Target, a PepSY domain-containing protein from unclassified Candidatus Bathyarchaeota: MTQKSLADSVERERSQAEAGAREFIKQKHSRVERIFLRTVYRERNTWVLHGEVQFKRAYFFGAERSFRLQINPETGEVASYEEHAVSRRNEVK
Starting binder, a 91-residue minibinder: SENSFGILLRDKDGEVVYMEPRFYEEEEDEDYNDINYFELQDYEIILRKRKNNITLYLRDRKTKKILKKEKAYSLKEIKELFEKTAQEILQ

Backbone model:
């Protein structure tokens, strides 16, 4: 496989992983307004995506949460999902 | 894109390594996040975007000790620095 062909294949996988992540988050939560994918990477045969999800009318429950999820590249299935309160931005954790 | 880039490499076992940081223009959003974290083997590569620069940190995953800290002043510079740093880890 050429480098260009590999790059095309990886970008296709990435797009599929991103779509899968968005679908998973929308199914997990009933009131999703926006999903931000901040960091996307593939390492050790796993897609890892970090981001934030914003909720509609989240007045009483907070407007946003951060997430980290892992997707199996071969099946497209979510292998793990973690969700946390939003950390202070601009601070290395 | 001017707000992102992708790095495509292989580790010693021939496995694909792909990393794509995404940067956004500064906004008045209180929840704006301009830090990207990448776990690569026993290390983390952290990119922190500020108004006029992007800083790369290389950190041990267990101890959180900062092993390297370097600034870049363009997307091209940070991409080159990031790729070099990732290659050093994968060798």
């Amino acid at each position: 496989m050429t480098q260009k062909s590999l790059a095309d294949s990886v970008e296709r996988e990435r797009s599929q992983a991103e779509a899968g992540a968005r679908e998973f988050i929308k199914q997990k939560h009933s009131r999703v307004e926006r999903i931000f994918l901040r960091t996307v990477y593939r390492e050790r045969n796993t897609w890892v995506l970090h981001g934030e999800v914003q909720f509609k009318r989240a007045y009483f429950f907070g407007a946003e949460r951060s997430f980290r999820l892992q997707i199996n590249p071969e099946t497209g299935e979510v292998a793990s999902y973690e969700e946390h309160a939003v950390s202070r931005r601009n601070e290395v954790k | 894109s001017e707000n992102s880039f992708g790095i495509l490499l292989r580790d010693k076992d021939g496995e694909v390594v792909y990393m794509e940081p995404r940067f956004y223009e500064e906004e008045e959003d209180e929840d704006y996040n301009d830090i990207n974290y990448f776990e690569l083997q026993d290390y983390e590569i952290i990119l922190r975007k500020r108004k006029n620069n992007i800083t790369l940190y290389l950190r041990d995953r267990k101890t959180k000790k900062i092993l390297k800290k370097e600034k870049a002043y363009s997307l091209k510079e940070i991409k080159e620095l990031f790729e070099k740093t990732a290659q050093e880890i994968l060798q």

The site on the target had three parts. A helix presented a greasy patch of Leu6, Ala7 and Val10, followed by the charged residues Glu11, Arg14 and Glu18. Beside it ran a strand from Arg34 to Arg42, rich in arginine but broken up by Phe36, Leu37, Val40 and Tyr41. The C-terminal tail, Arg89 to Lys93, closed the far edge. The starting binder set Leu8 on the greasy patch, paired its second strand with the target's strand, and reached the tail with Ile35, Ile46, Tyr57 and Arg59.

All structures here were modelled, and every change in binding was a computed prediction, not a laboratory result. Each mutant was compared with the parent sequence, meaning the best design up to that point; a mutant predicted to bind better became the new parent sequence.

The first mutant carried Leu8 to Gln. Leu8, on the binder's first strand, packed against target Leu6, Ala7 and Val10. Effect on affinity, Leu8 to Gln: predicted detrimental. The parent sequence was kept. Gln8 held on to Val10 alone, and new contacts elsewhere, such as binder Val17 against target Glu43, did not make up for it. A polar side chain was probably a poor match for this greasy patch.

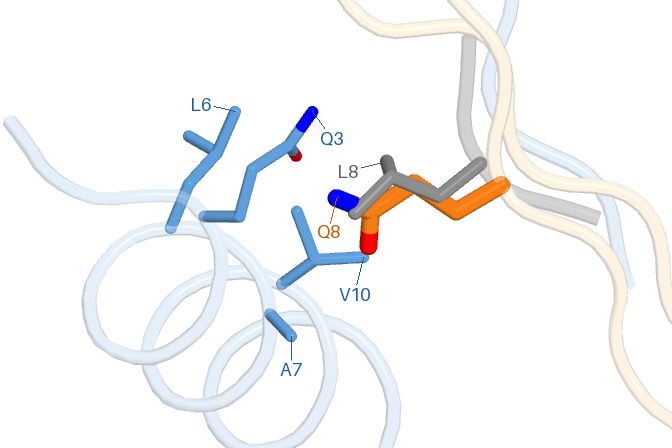
Leu8 to Gln, with the old side chain in gray, the new one in orange and target residues Leu6, Ala7 and Val10 in blue. The close-ups each come from a single predicted structure, whose polar contacts are dashed; some don't hold up in repeat predictions, and the text doesn't count them.

The next mutant combined Tyr32 to Lys with Arg59 to Glu. Tyr32, in a loop, packed on target Arg89; Arg59, on the fifth strand, hydrogen-bonded to the backbone of target Lys93. Engineered into the parent sequence, the pair of mutations preserved predicted binding to the target, and the parent sequence stayed. Lys32 still lay against Arg89, while Glu59 made no lasting contact. Binder Glu44 gained a salt bridge with target Arg88 as binder Ile35 came away from Asn90 and Glu91, so gains and losses may have offset each other.

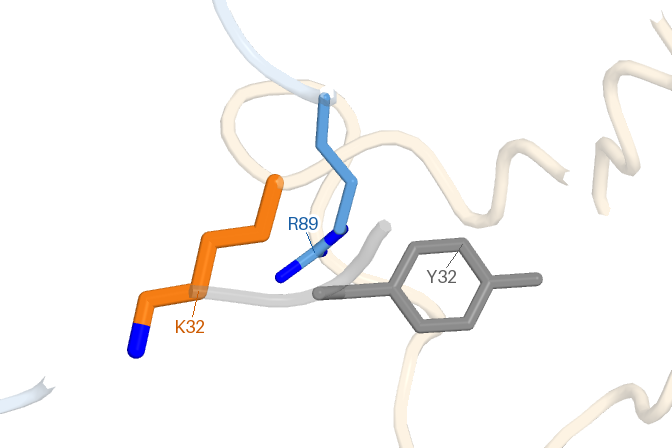
Tyr32 to Lys beside target Arg89.

Glu20 to Met and Phe38 to Val were then made together. Glu20, on the second strand, formed a salt bridge with target Arg14 but sat near the like charge of target Glu18; its backbone paired with Val40. Phe38, on the third strand, packed on target Thr39 and Tyr41. Predicted binding affinity following the two mutations turned out higher, and this mutant became the parent sequence. Met20 packed on Arg14 and kept the backbone pairing, while Val38 retained only Tyr41. Losing the repulsion near Glu18 may have helped, though the two mutations were not separated.

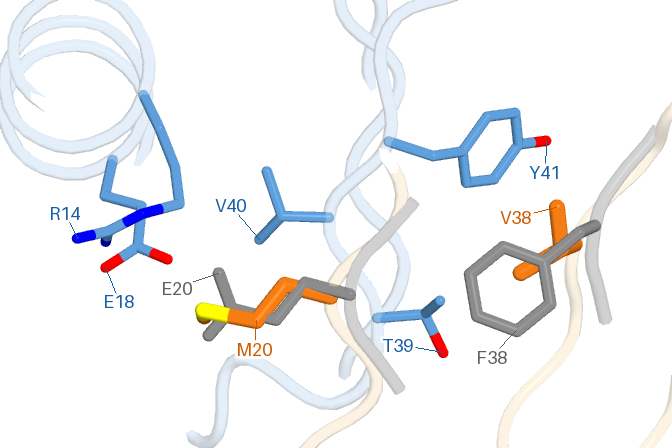
Glu20 to Met and Phe38 to Val, with target Arg14, Glu18, Thr39, Val40 and Tyr41.

The mutant that followed changed Gln41 to Asn. Gln41 lay in the loop after the third strand, where its backbone hydrogen-bonded to target Glu43. The thing to know about Gln41 to Asn is that it was predicted to weaken the interaction with the target, so the parent sequence was retained. Asn41 hydrogen-bonded to target Arg44 instead, and binder Tyr37 newly packed on His50. These contacts do not explain the loss.

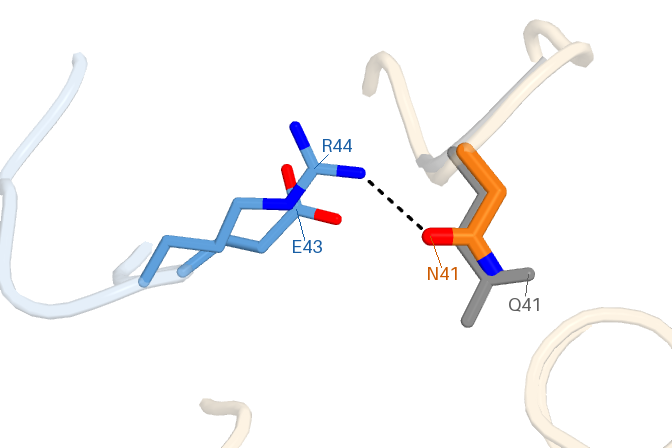
Gln41 to Asn, with target Glu43 and Arg44.

Met20 to Ser was paired with Asp34 to Glu. Met20 packed on target Arg14 and its backbone paired with Val40; Asp34, on the third strand, formed a salt bridge with target Arg38. Tried together, they made binding to the target drop sharply, per model, and the parent sequence was unchanged. The mutant could not be placed reliably on the target, so it had no new contacts to interpret. Serine, small and polar, probably could not replace methionine's packing, but the share due to Glu34 is unknown.

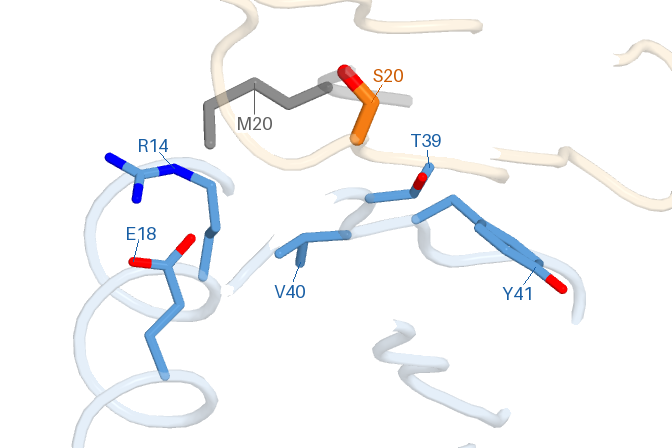
Met20 to Ser, with the mutant laid onto the parent sequence's pose, near target Arg14, Glu18 and Val40.

Asp31 to Asn came with Arg59 to Gly. Asp31, in a loop, had no lasting target contact, and Arg59 only grazed target Val92 and Lys93. On the matter of these two mutations, predicted binding suffered badly, and the parent sequence stood. Neither new residue held the target, and the whole binder shifted: Arg22 lost its hydrogen bond to the backbone of target Leu37, and Tyr24 its packing there. The direct contacts were too slight to account for this. Glycine's flexibility in a strand is one possible cause.

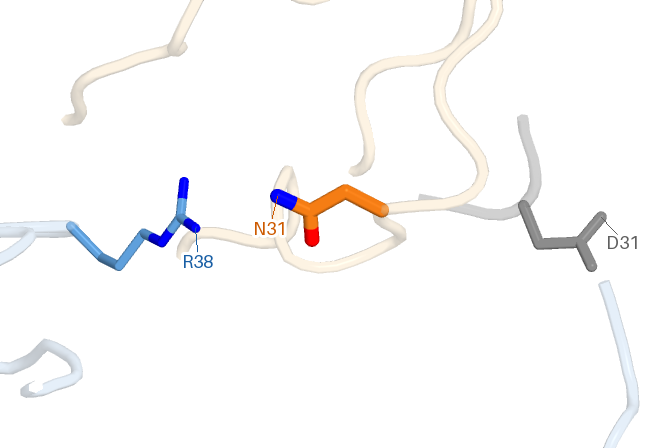
Asp31 to Asn, with the old binder laid onto the mutant's pose, near target Arg38.

Pro21 to Val was made alone. Pro21 sat in the second strand, lightly touching target Arg38 and Thr39. Effect on affinity, Pro21 to Val: predicted beneficial. This mutant became the parent sequence. Val21 touched the same residues just as lightly, but its neighbors gained: Tyr18 hydrogen-bonded to target Arg14, Met20 packed on Val40, and Val38 packed on Thr39. Valine generally suits a strand better than proline, which may have let this one settle.

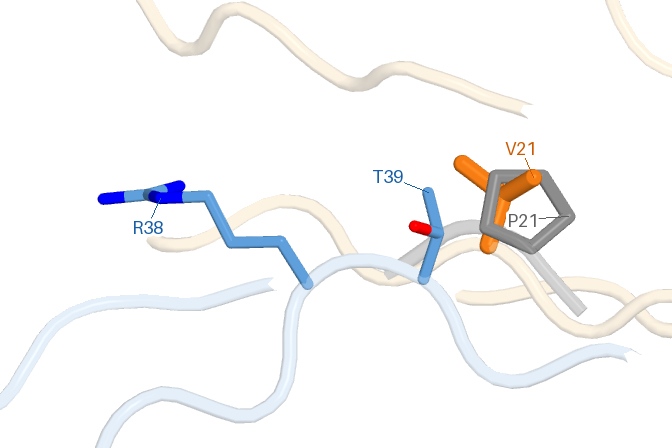
Pro21 to Val, with target Arg38 and Thr39.

Another mutant joined Leu8 to Phe with Leu40 to Ile. Leu8 now packed on target Leu6 and Ala7, and Leu40, at the end of the third strand, on Glu43. Engineered into the parent sequence, the two mutations loosened predicted binding to the target, and they were not carried forward. Phe8 touched Val10 as well as Leu6 and Ala7, Ile40 had only a light touch on Glu43, and Met20 lost Val40. The larger ring may have fitted less well than leucine, but Ile40 could also have contributed.

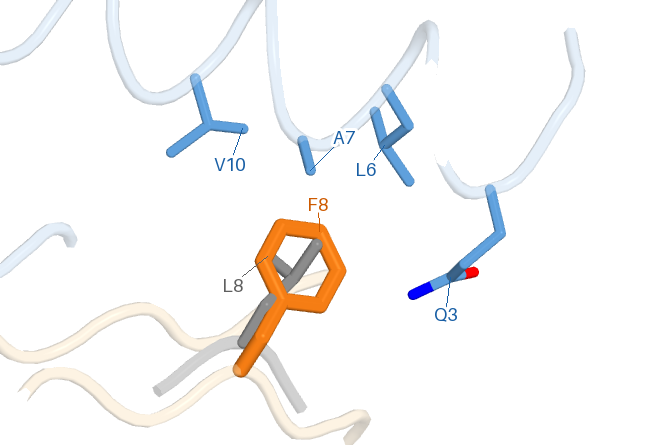
Leu8 to Phe, with target Leu6, Ala7 and Val10.

Asp34 to Tyr was combined with Gln41 to Leu. Asp34 held its salt bridge with target Arg38, and Gln41 lightly touched Glu43. Predicted binding affinity following these mutations turned out about unchanged, leaving the parent sequence in place. Tyr34 packed on Arg38 and Glu52, while Leu41 touched nothing steadily. Binder Glu26 and Glu27 gained salt bridges with target Arg34 and Arg38, but Tyr37 and Arg48 lost their bonds to the tail's backbone. Aromatic packing on Arg38 may have stood in for the lost salt bridge.

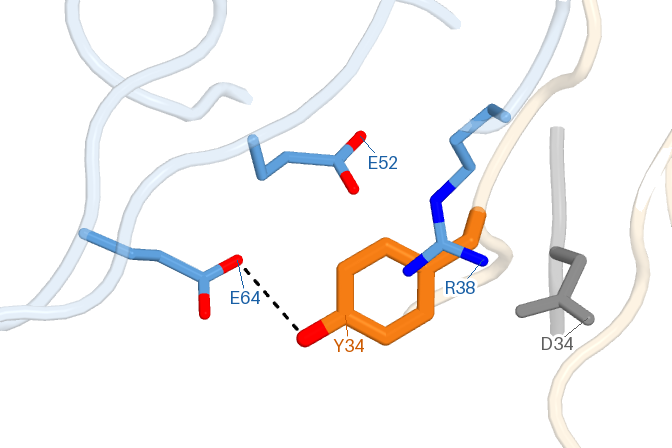
Asp34 to Tyr, with target Arg38 and Glu52.

Leu8 to Glu was the sole change in the following mutant. Leu8 still packed on target Leu6 and Ala7. The thing to know about Leu8 to Glu is that it was predicted to weaken the interaction with the target greatly; the parent sequence was kept. Glu8 had only a faint contact with Ala7, and Tyr37 lost its bond to the backbone of Lys93. A negative charge was probably costly against so greasy a surface.

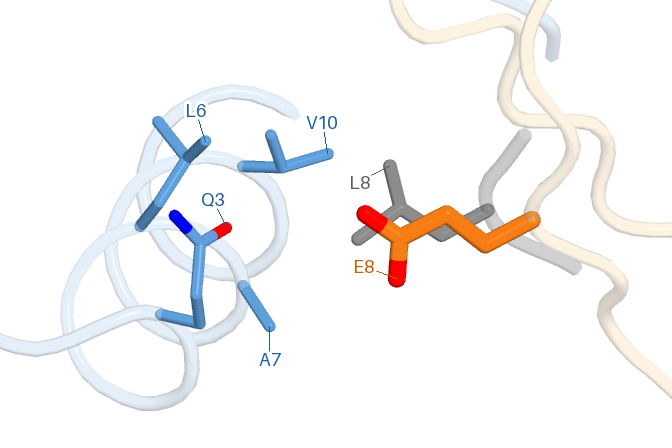
Leu8 to Glu, with target Leu6, Ala7 and Val10.

Arg22 to Leu was made with Glu39 to Arg. Arg22, on the second strand, bridged to target Glu18 and bonded to the backbone of Leu37, despite the like charge of Arg14 nearby. Glu39, on the third strand, formed a salt bridge with target Arg68 and hydrogen-bonded to Tyr41. Tried as a pair, they made binding to the target drop steeply, per model, and the parent sequence remained. Leu22 packed on Leu37 and Arg38, but Arg39 now faced the like charge of Arg68. That reversal is a plausible cause, though the pair leaves it unproven.

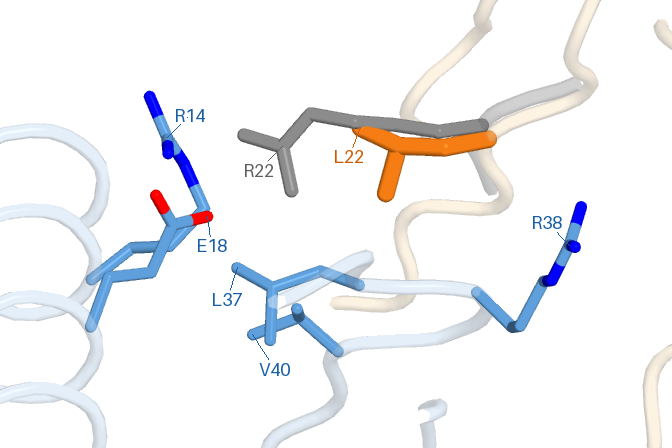
Arg22 to Leu, with target Arg14, Glu18, Leu37 and Arg38.

Arg22 to Thr and Tyr24 to Gln were tested together. Arg22 made the contacts just described; Tyr24, in the loop beyond it, packed on target Phe36, Leu37 and Arg38 and hydrogen-bonded to the backbone of Leu37. On the matter of this pair, predicted binding was essentially unaffected, and the parent sequence stayed. Thr22 packed on Phe36, and Gln24 kept Phe36 and Arg38, adding a hydrogen bond to Arg38. New contacts from Ile35 and Asn36 to Arg38 may have covered the lost salt bridge.

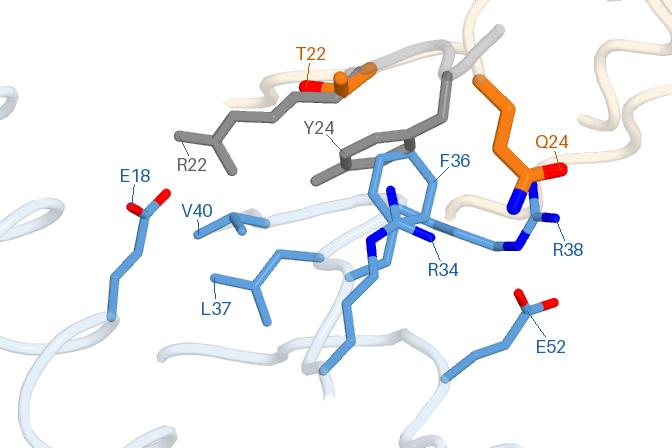
Arg22 to Thr and Tyr24 to Gln, with target Glu18, Phe36, Leu37 and Arg38.

Glu26 to Ala altered a loop residue that just brushed target Phe36. Effect on affinity, Glu26 to Ala: none expected, and the parent sequence was retained. Ala26 made no steady contact. The backbone of binder Asn33 gained a hydrogen bond to target Arg38 while Tyr32 lost one. With so little contact at the start, there was probably little to lose.

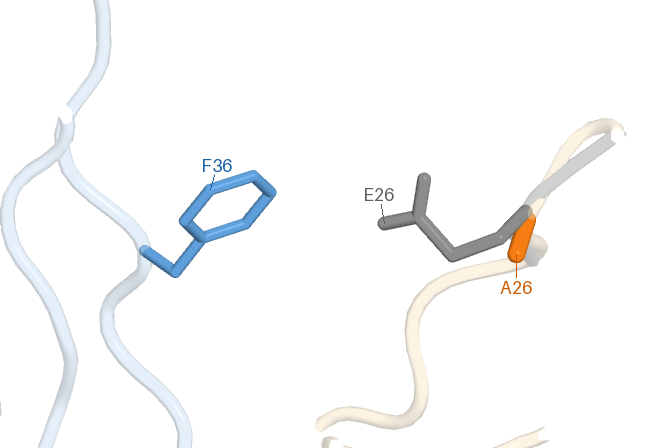
Glu26 to Ala, near target Phe36.

Leu8 to His was joined by Asp13 to Trp. Leu8 packed on target Leu6 and Ala7, and Asp13, in a loop, formed a salt bridge with target Arg44. Engineered into the parent sequence, the two mutations greatly loosened predicted binding to the target, so neither was kept. His8 moved to Glu11, away from the greasy patch, and Trp13 found no steady partner. Loss of greasy packing and loss of the salt bridge could each have contributed.

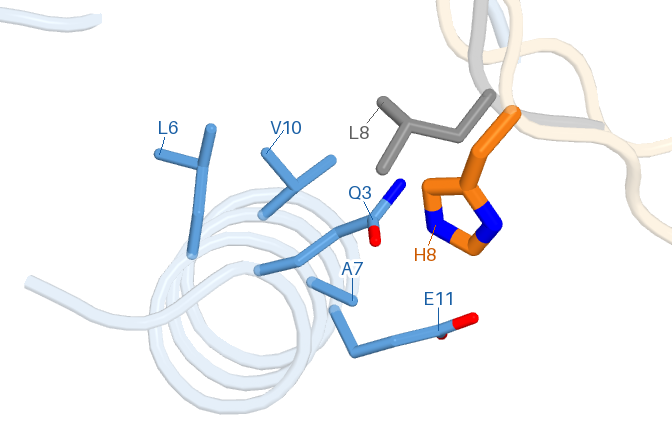
Leu8 to His, with target Leu6, Ala7, Val10 and Glu11.

Tyr57 to Phe removed a hydroxyl on the fifth strand, where Tyr57 packed on target Val92. Predicted binding affinity following Tyr57 to Phe turned out about unchanged, and the parent sequence stayed. Phe57 packed on Val92 just as before, while Tyr37 exchanged its bond to the Lys93 backbone for contacts with His50. The ring was probably what mattered here, since the hydroxyl had no recorded role at the target.

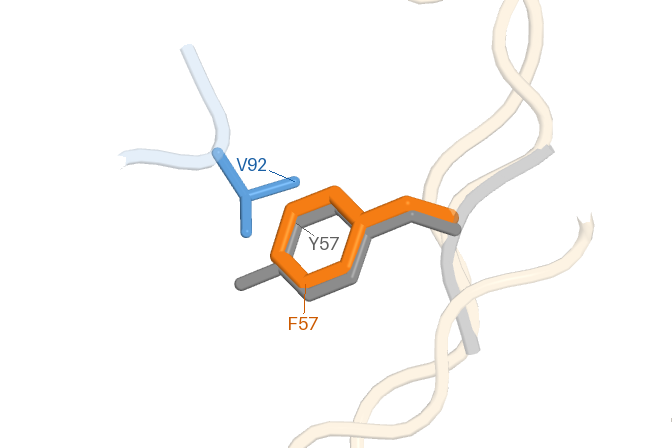
Tyr57 to Phe, with target Val92.

Met20 to Tyr was combined with Asp34 to Gln. Met20 packed on target Arg14 and Val40 with its backbone paired to Val40; Asp34 formed its salt bridge with Arg38. The thing to know about this pair is that it was predicted to strengthen the interaction with the target, and the mutant became the parent sequence. Tyr20 kept every Met20 contact, Gln34 hydrogen-bonded to Arg38, and Asn36 gained a bond to that residue's backbone. A broad aromatic ring may suit Arg14 and Val40 well, but the credit cannot be divided.

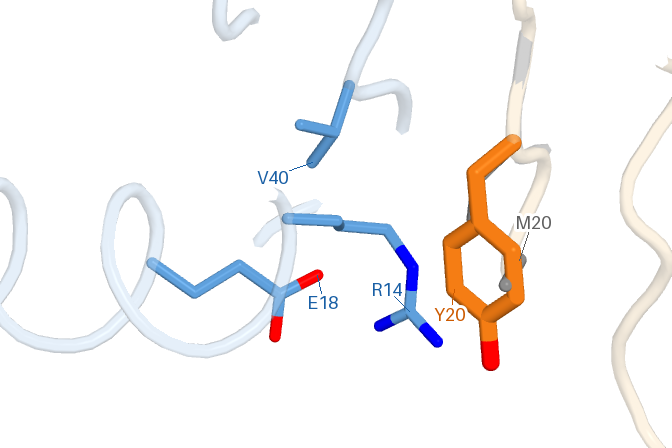
Met20 to Tyr, with target Arg14, Glu18 and Val40.

Asp11 to Ser was paired with Arg59 to His. Asp11, on the first strand, formed a salt bridge with target Arg44, and Arg59 bonded to the backbone of Lys93. Tried together, they left binding to the target about steady, per model, and the parent sequence was unchanged. Neither Ser11 nor His59 kept a steady contact. Asp13 also bridged to Arg44 in the parent sequence, which may have made Asp11 partly redundant.

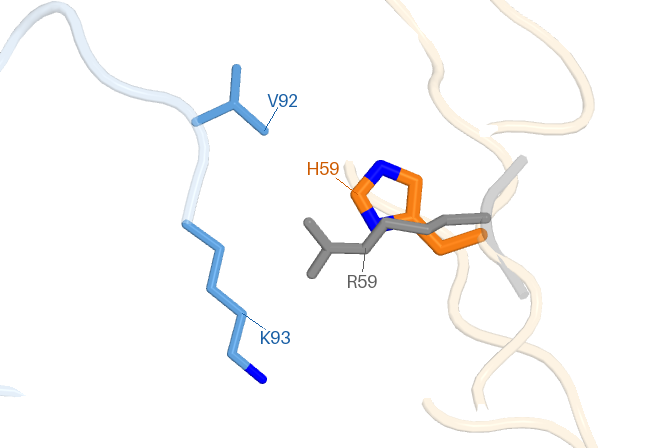
Arg59 to His, with target Val92 and Lys93.

Glu39 to Tyr was a single mutation. Glu39 formed a salt bridge with target Arg68, packed on Tyr41 and bonded to it through both side chain and backbone. On the matter of Glu39 to Tyr, predicted binding was about the same, so the parent sequence held. Tyr39 packed on Tyr41, His50 and Arg68 and hydrogen-bonded to Arg68. This wider packing probably compensated for the lost charge pairing.

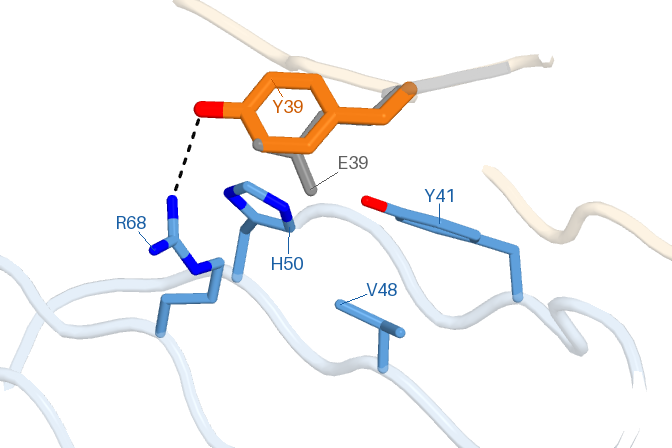
Glu39 to Tyr, with target Tyr41, His50 and Arg68.

Tyr24 to Ile replaced the loop tyrosine that packed on target Phe36, Leu37 and Arg38 and bonded to the Leu37 backbone. Effect on affinity, Tyr24 to Ile: none expected, and the parent sequence stayed. Ile24 kept only Phe36, while Arg22 newly packed there too. Greasy contact with Phe36 may have been enough.

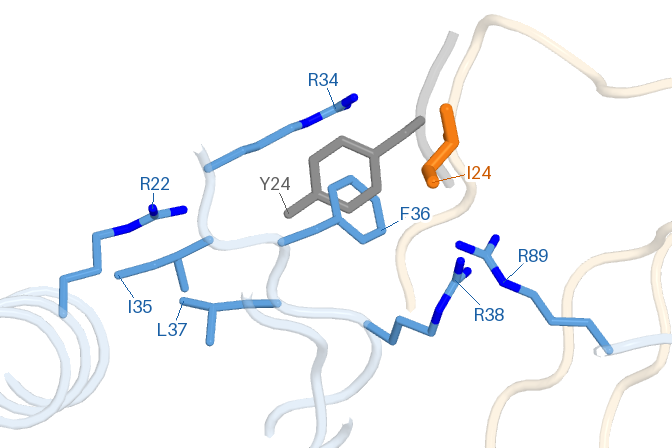
Tyr24 to Ile, with target Phe36, Leu37 and Arg38.

The best design overall was the mutant with Tyr20 and Gln34, which also carried Val21 and Val38. It was predicted to bind far better than the starting binder, with a confidently modelled interface.

Final binder: SENSFGILLRDKDGEVVYMYVRFYEEEEDEDYNQINYVELQDYEIILRKRKNNITLYLRDRKTKKILKKEKAYSLKEIKELFEKTAQEILQ

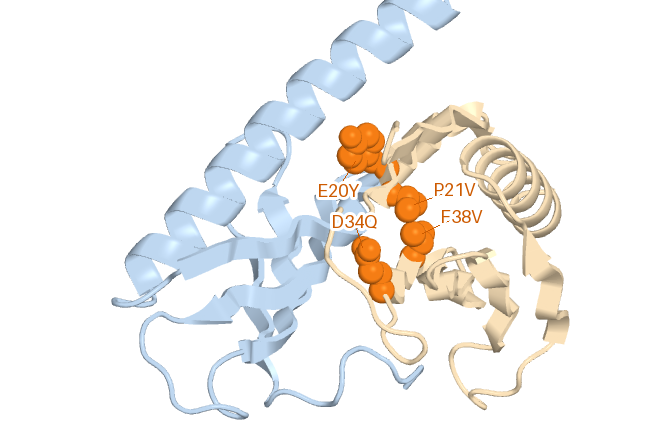
The whole final complex, with the target in pale blue, the binder in pale orange and the side chains that differ from the start as orange spheres.

The predictions favored a binder that keeps leucine at position 8, against target Leu6 and Ala7. Gln and Glu each lowered predicted binding alone, and Phe and His did so in company. Polar or charged groups are best kept off that patch. Position 20 favored a side chain able to pack on Arg14 and Val40: Met and then Tyr appeared in improved mutants, while Ser appeared in a much weaker one, always with a second mutation. At position 21, valine was favored over proline on its own evidence.

Around the arginines, the choice was wider. Position 34 accepted Gln or Tyr near Arg38, each tested in a pair. Position 39 tolerated Glu or Tyr beside Arg68, but Arg there, tested with Leu22, accompanied a large loss, so adding positive charge looks risky. Position 24 tolerated Ile alone and Gln in a pair, both still touching Phe36. At the tail, an aromatic ring at position 57 served Val92. Position 59 tolerated Glu and His in pairs, but glycine came with a large loss that its contacts did not explain. Asn at position 41 is also best avoided, though the reason remains unclear.